Student: The target is a DUF4375 domain-containing protein from unclassified Candidatus Epulonipiscium.

Target sequence: MNLELTEEEFRTLVDLVYAGNLMLNDMGGEELGPHAKLQQKIFSIANQNGFDSLISFDENLNMYVPTQSYENDEINEWIEEYENTLFFDELVLRFARRDALNYLGDENPNMSPAELEQLQLKYEDMYDEEIEYHGIARLKITPLEVQHVNT

Starting minibinder: MLYSELTPEEKEQFKKYREEARDFYEYLKKNGRSEFQAKFIVRNVMAPNKLLAFAARNFLRSL

The predicted pose of the binder on its target:
């Protein structure tokens, strides 16, 4: 199979391979997986075809590595923005779901699915507002209660 | 993978792997790689098994 790319398309492919494998390679394996092998292949082509300012070869490790110049690339700003957005969105959803289910269990076990969804959306709005104005500054682990044992 | 889900034996191995990740990261920086490069290298090299990858990622997140 052959793929014809413009220089700009190939430059974009380097970003996709870098960003995509950053997420996938976290899972580990005995050897380089197929995604990491492809990343190294694309990085080698970049290094040999005018993109050596972005991808260098580390002779001691025998691998292609992004350069310090690549660290300043816009792709890393997009990765960070994605990671932050995902983190806070999941935090909001998980807290809201927890609180809605606690209400169902504690206060109204006969709530309809539609009513539960409306309650969850209200908690989502509440936690969204909390994070917008305070970040995580007020989020704490609730201490365990001290029990008194009566004889 | 969560640290709390590890067996006691896996927790001991995790601690050793985390120290290896720290040592490798510091070695790379001492030998001319930027923090950015060292993080990339540690992440990709210390990936051959799940526990090692978990410990290396745990260390990198502490930076």
């Amino acid at each position: 199979m052959n793929l014809e790319l413009t220089e700009e398309e190939f430059r974009t492919l380097v970003d996709l391979v870098y960003a995509g494998n950053l997420m996938l390679n976290d899972m580990g394996g005995e050897e380089l997986g197929p995604h990491a092998k492809l990343q190294q292949k694309i990085f080698s082509i970049a290094n040999q075809n005018g993109f050596d300012s972005l991808i260098s070869f580390d002779e001691n490790l025998n691998m292609y590595v992004p350069t310090q110049s690549y660290e300043n690339d816009e792709i890393n700003e997009w990765i960070e923005e994605y990671e932050n957005t995902l983190f806070f969105d999941e935090l909001v959803l998980r807290f809201a779901r927890r609180d809605a289910l606690n209400y169902l269990g504690d206060e109204n076990p006969n709530m309809s699915p539609a009513e539960l969804e409306q309650l969850q959306l209200k908690y989502e709005d509440m936690y969204d507002e909390e994070i917008e104005y305070h970040g995580i500054a007020r989020l704490k682990i609730t201490p365990l209660e001290v029990q008194h044992v009566n004889t | 993978m969560l640290y709390s889900e590890l067996t006691p034996e896996e927790k001991e191995q995790f601690k050793k792997y985390r120290e290896e990740a720290r040592d490798f990261y510091e070695y790379l920086k001492k030998n001319g790689r930027s923090e950015f490069q060292a993080k990339f290298i540690v992440r990709n090299v210390m990936a051959p098994n799940k526990l090692l990858a978990f410990a290396a990622r745990n260390f990198l997140r502490s930076l």

Tutor: All structures and binding changes here are computational predictions, not experimental observations.

Student: What's the predicted effect on binding of mutating the binder's Pro48 to Glu?

Tutor: Strongly positive, so this becomes the template, the design that new mutations build on. The loop proline only grazes target Gly29 and Glu30, whereas Glu48 makes a backbone-to-backbone hydrogen bond with Glu30. Binder Asn44 also gains contacts with target Gln39 and Met63. Proline lacks a backbone NH and restricts a loop's shape, which may contribute, though that doesn't explain why glutamate in particular suits.

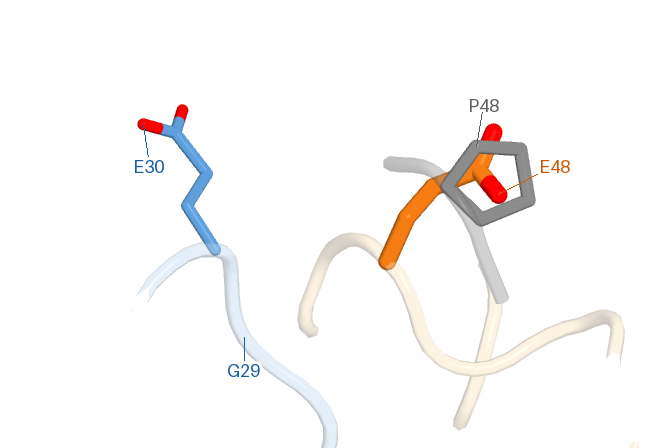
Pro48 to Glu beside target Gly29 and Glu30, with the old side chain gray, the new one orange and target residues blue. The close-ups each come from a single predicted structure, whose polar contacts are dashed; the text counts only contacts that most of the models share.

Student: Does Glu26 to Asp push the binder's modelled affinity up or down?

Tutor: Neither direction, it seems, so the template stands. Neither acid makes a lasting target contact from this spot in the first helix.

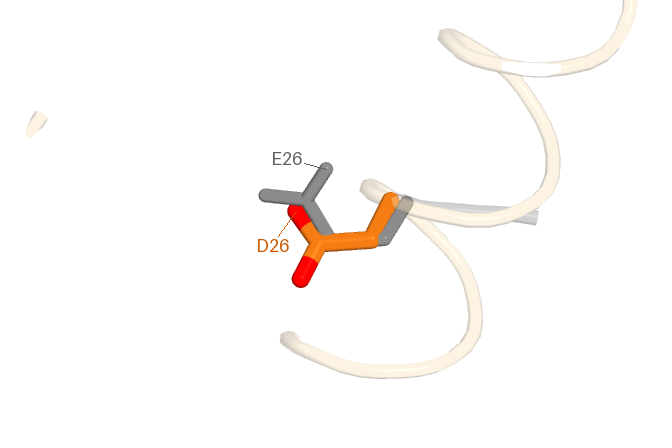
Glu26 to Asp, with no target residue near enough to draw.

Student: Is Asn49 to Lys expected to make a better or a worse binder?

Tutor: Neither; it stays comparable and isn't adopted. Both loop residues merely brush target Gly28 and Gly29. Binder Arg43 loses its hydrogen bond to the backbone of target Leu22, at no evident cost.

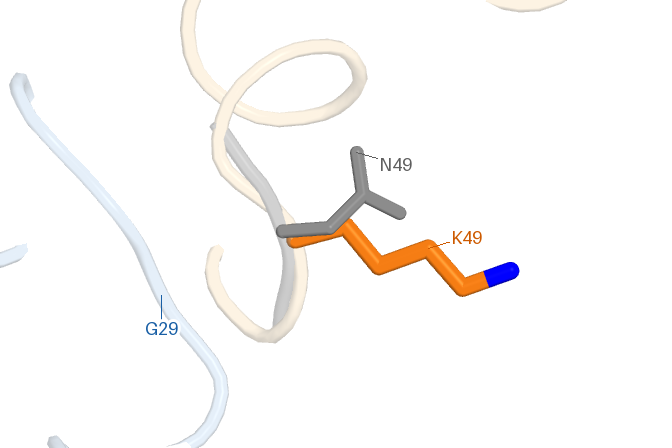
Asn49 to Lys near target Gly29.

Student: Do Gln37 to Arg and Glu48 to His together help or harm predicted binding?

Tutor: They harm it greatly. In the template, Gln37 in the second helix rests on target Val65 and hydrogen-bonds to the backbone of Pro66, while Glu48 bonds to target Glu30. The variant has no reliable bound arrangement, so neither mutation can be singled out.

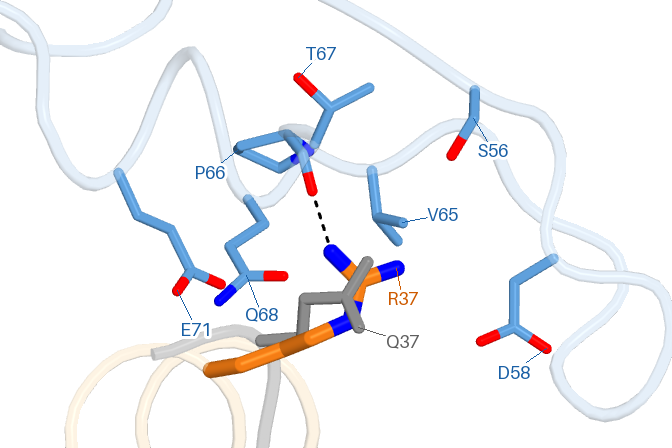
Gln37 to Arg, with target residues including Val65, Pro66, Thr67 and Gln68.

Student: Going by the predictions, would you keep Ser34 to Lys or drop it?

Tutor: Either way; computed binding hardly shifts, and Ser34 stays. Both loop residues lean on target Gln68. Nearby, binder Phe40 gains target Leu22 but loses Phe43, and binder Gln37 and Arg43 each shed a contact.

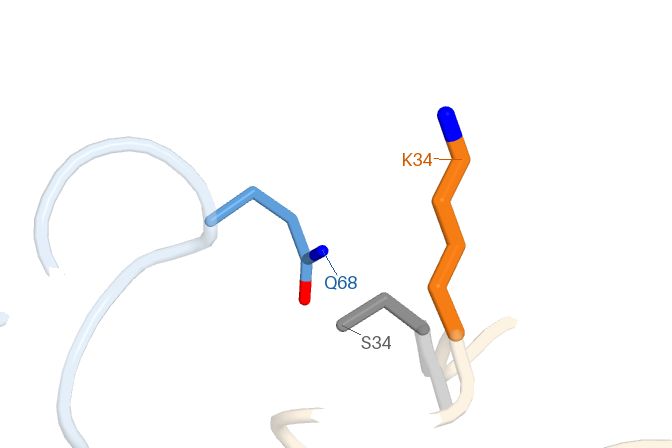
Ser34 to Lys beside target Gln68.

Student: Evaluate Glu48 to Tyr: is the predicted binder better, worse or equivalent?

Tutor: Much worse. Tyrosine lies against target Glu30, but the backbone hydrogen bond disappears. Binder Ala47 leaves target Asn25, and binder Asn44 trades target Gln39 and Met63 for Asn21. The bulky ring may displace the loop; simply removing proline is evidently not enough.

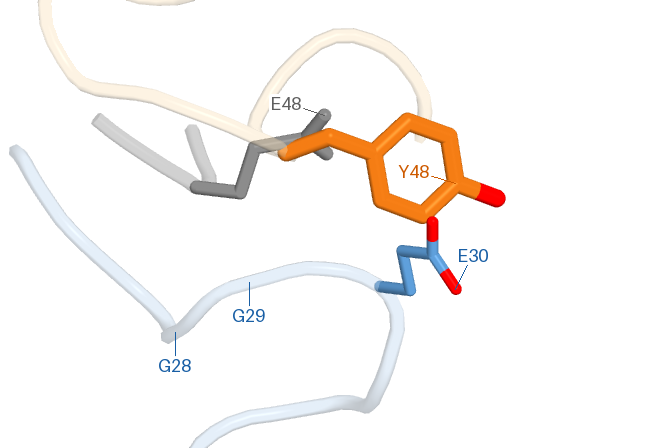
Glu48 to Tyr beside target Gly28, Gly29 and Glu30.

Student: What's the computed effect on binding of Phe40 to Trp with Asn44 to Thr?

Tutor: Positive, and both enter the template. In the second helix, Phe40 sits against target Tyr18, Phe43, Val65 and Pro66. Tryptophan keeps these and also reaches Leu22, Gln39 and Met63. Thr44 gives up the asparagine's hydrogen bonds to target Asn25 and Gln39, while binder Val45 picks up target Met63. A larger ring plausibly fills this mostly hydrophobic patch better, but the credit belongs to the pair.

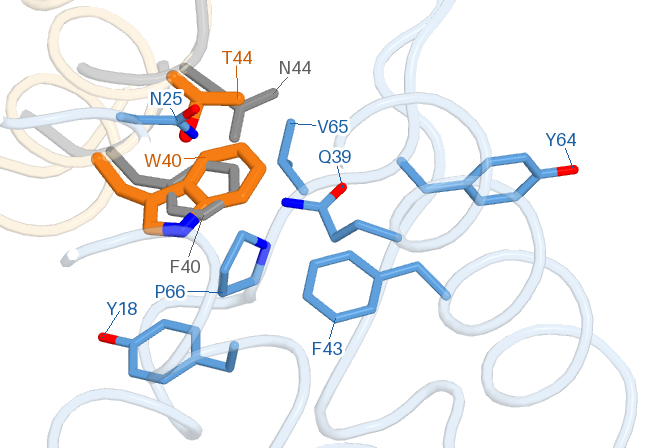
Phe40 to Trp and Asn44 to Thr, with target residues including Tyr18, Asn25, Gln39 and Phe43.

Student: Does Phe36 to Asn move the expected affinity up or down?

Tutor: Down, so Phe36 stays. From the second helix, its ring contacts target Tyr18, Pro66, Tyr70 and Glu71; the small, polar asparagine retains only Glu71. A new hydrogen bond from binder Ser34 to target Glu71 apparently cannot replace that packing.

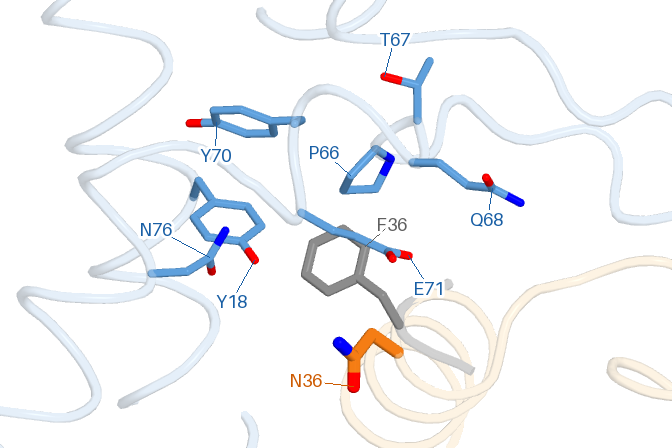
Phe36 to Asn, with target residues including Tyr18, Pro66, Tyr70 and Glu71.

Student: Do Arg33 to Asn and Gln37 to Tyr give a better or a worse binder in the model?

Tutor: A far worse binder, with no trustworthy placement on the target. The template's Arg33 forms a salt bridge from its loop to target Asp58, which neutral asparagine cannot do. Tyrosine may also be too bulky where Gln37 meets target Pro66 and Thr67. Either or both could be responsible.

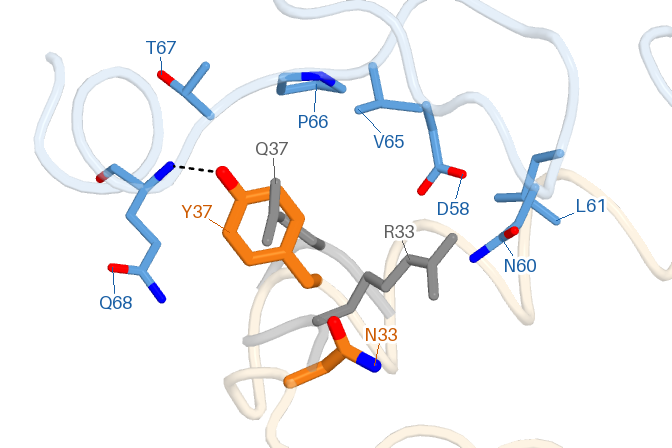
Arg33 to Asn and Gln37 to Tyr, with target residues including Asp58, Pro66 and Thr67.

Student: Tell me plainly whether Arg33 to Lys is predicted to help or harm binding.

Tutor: It helps, and Lys33 joins the template. The salt bridge to target Asp58 survives, and binder Gln37 gains contact with target Gln68. Both side chains are positive, so the contacts say little about why lysine is preferred.

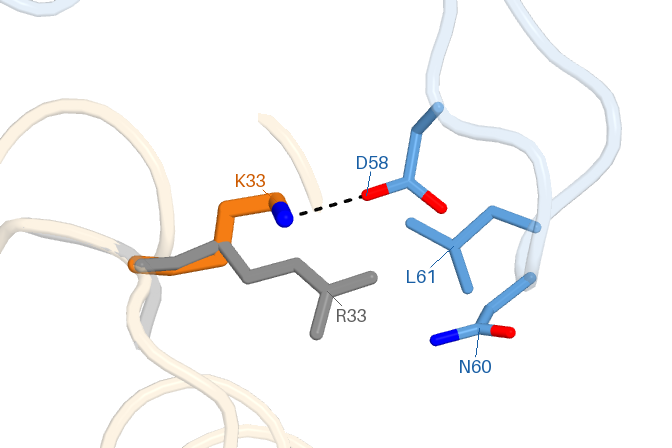
Arg33 to Lys near target Asp58, Asn60 and Leu61.

Student: Would you keep or drop Phe36 to Leu?

Tutor: Drop it; predicted binding suffers badly. Like asparagine, leucine holds only target Glu71, losing Tyr18, Pro66 and Tyr70. Binder Gln37 also slips off target Thr67. Since a hydrophobic replacement loses the same contacts, this site probably needs the ring's reach and flat shape.

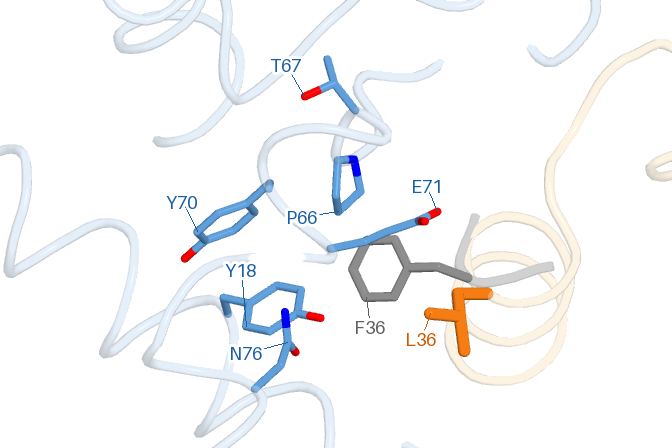
Phe36 to Leu, with target residues including Tyr18, Pro66, Tyr70 and Glu71.

Student: How does Glu48 to Lys compute: better, worse or equivalent?

Tutor: Far worse, although a positive charge near target Glu30 might look attractive. Lysine settles against target Gly29, and the backbone bonds from binder positions 47 and 48 to target Gly29 and Glu30 both vanish. So does the salt bridge between binder Arg43 and target Asp26. As with tyrosine, the loop's fit seems to be disturbed.

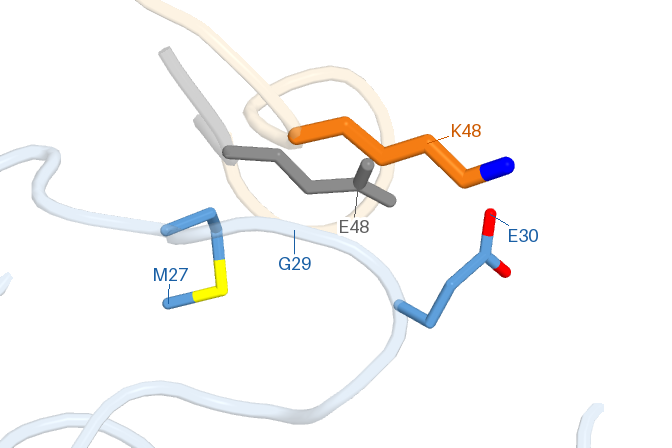
Glu48 to Lys near target Met27, Gly29 and Glu30.

Student: What's the expected effect of Gln37 to His on binding?

Tutor: Strongly negative. Histidine preserves the hydrogen bond to the backbone of target Pro66 and the contact with Thr67, but loses Gln68. Binder Ser34 also loses target Gln68, and binder Phe36 pulls away from target Tyr18 and Tyr70. A rigid ring here may unseat neighbours that flexible glutamine accommodates.

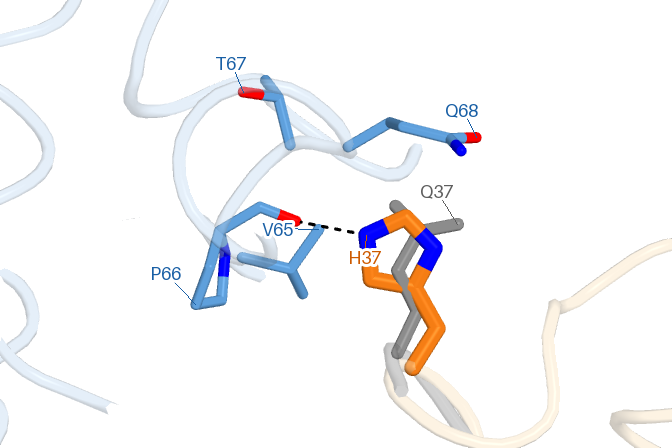
Gln37 to His beside target Val65, Pro66, Thr67 and Gln68.

Student: Do Trp40 to Ile and Arg43 to Met send modelled affinity up or down?

Tutor: Sharply down, and no dependable complex emerges. Isoleucine is much smaller than the tryptophan covering the target's hydrophobic patch. Methionine might still lie against target Leu22, as Arg43 does, but cannot form its salt bridge with target Asp26. Their separate costs are unknown.

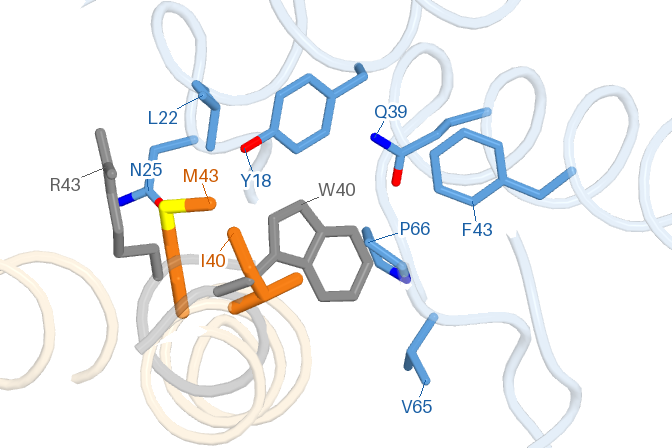
Trp40 to Ile and Arg43 to Met, with target residues including Tyr18, Leu22 and Phe43.

Student: Is the binder predicted to be better or worse with Ala47 to Ser?

Tutor: Neither; it stays comparable, and Ala47 remains. Both small loop residues nestle against target Asn25 and make a backbone hydrogen bond with Gly29. The hydroxyl adds no apparent contact.

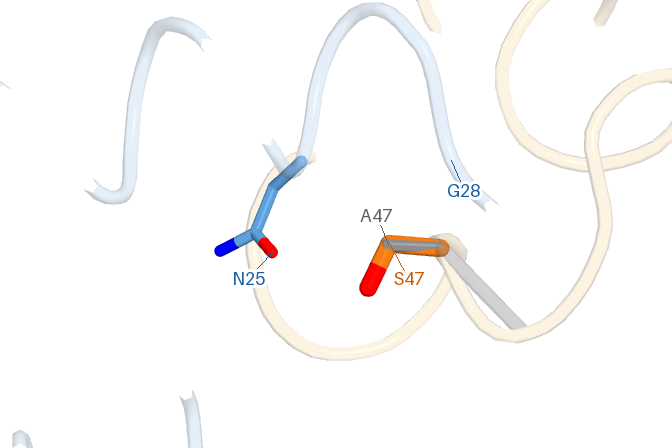
Ala47 to Ser near target Asn25 and Gly28.

Student: Do Leu28 to Gln and Asn49 to Asp help or harm computed binding?

Tutor: They harm it, so neither is retained. Gln28, in the first helix, still touches target Leu61, and Asp49 still only skims target Gly28 and Gly29, so the contacts don't explain the loss. A polar group against leucine, or extra negative charge near an acidic stretch of the target, could contribute.

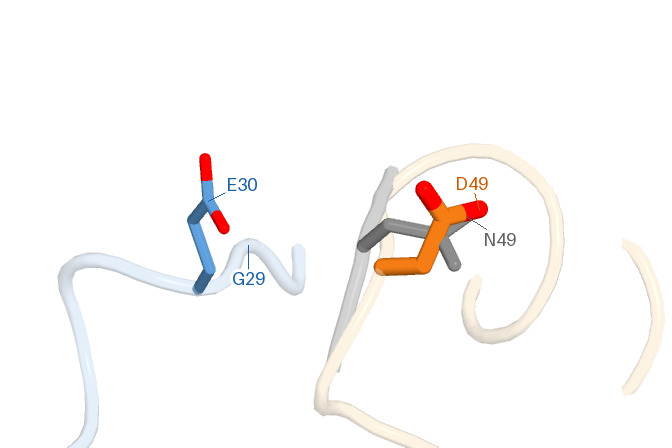
Asn49 to Asp near target Gly29 and Glu30.

Student: Would you keep Ile41 to Leu or drop it?

Tutor: Either way; predicted binding is about level, and Ile41 stays. Both hydrophobic side chains reach from the second helix to target Leu61 and Val65. Leucine adds Met63, but binder Leu28 loses target Leu61 and binder Gln37 loses target Gln68, perhaps offsetting the gain.

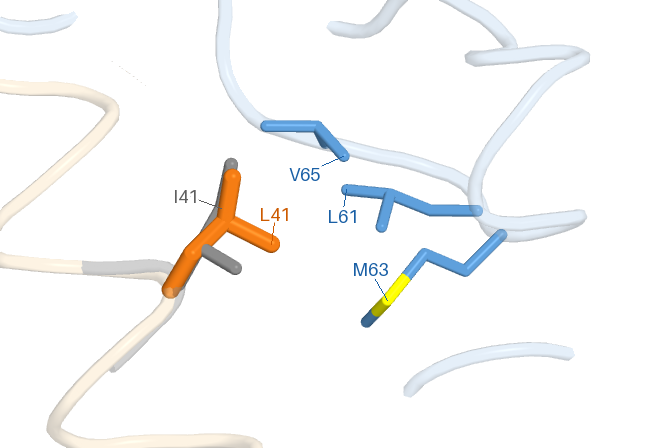
Ile41 to Leu against target Leu61, Met63 and Val65.

Student: Which design comes out best overall?

Tutor: The template carrying Arg33 to Lys, Phe40 to Trp, Asn44 to Thr and Pro48 to Glu. It is predicted to bind far better than the start, through a confidently modelled interface.

Its sequence: MLYSELTPEEKEQFKKYREEARDFYEYLKKNGKSEFQAKWIVRTVMAENKLLAFAARNFLRSL

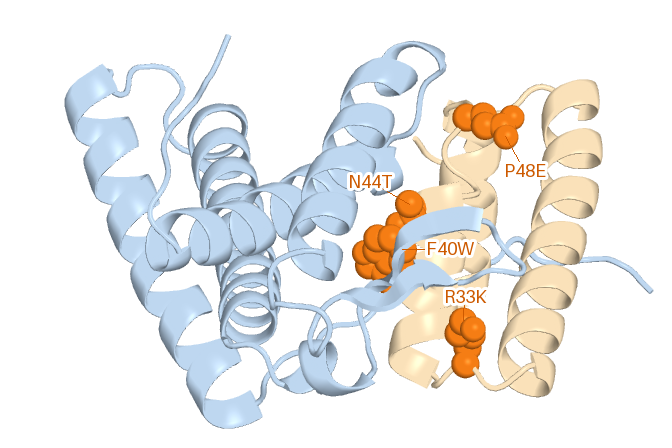
The final complex, with the target pale blue, the binder pale orange and side chains that differ from the start as orange spheres.

Student: What does this target want from a binder?

Tutor: The predictions favor an aromatic core on the binder's second helix: Phe36 against target Tyr18, Pro66 and Tyr70, and Trp40, introduced alongside Thr44, across the patch around target Leu22, Phe43 and Val65. Between them they favor flexible Gln37, bonded to the target's Pro66 backbone, with isoleucine or leucine at binder position 41 covering target Leu61.

Around that core, the favored design pairs binder Lys33 with target Asp58 and binder Arg43 with target Asp26. Its loop has a small residue at 47 and glutamate at 48, bonding backbone to backbone with target Gly29 and Glu30. Binder positions 26, 34 and 49 each tolerate the single swap tried.

The predictions disfavor asparagine or leucine at binder position 36, histidine at 37, and proline, tyrosine or lysine at 48. Arginine or tyrosine at 37, shrinking Trp40, removing either salt bridge, and Gln28 or Asp49 also look risky, though that evidence comes only from paired mutations.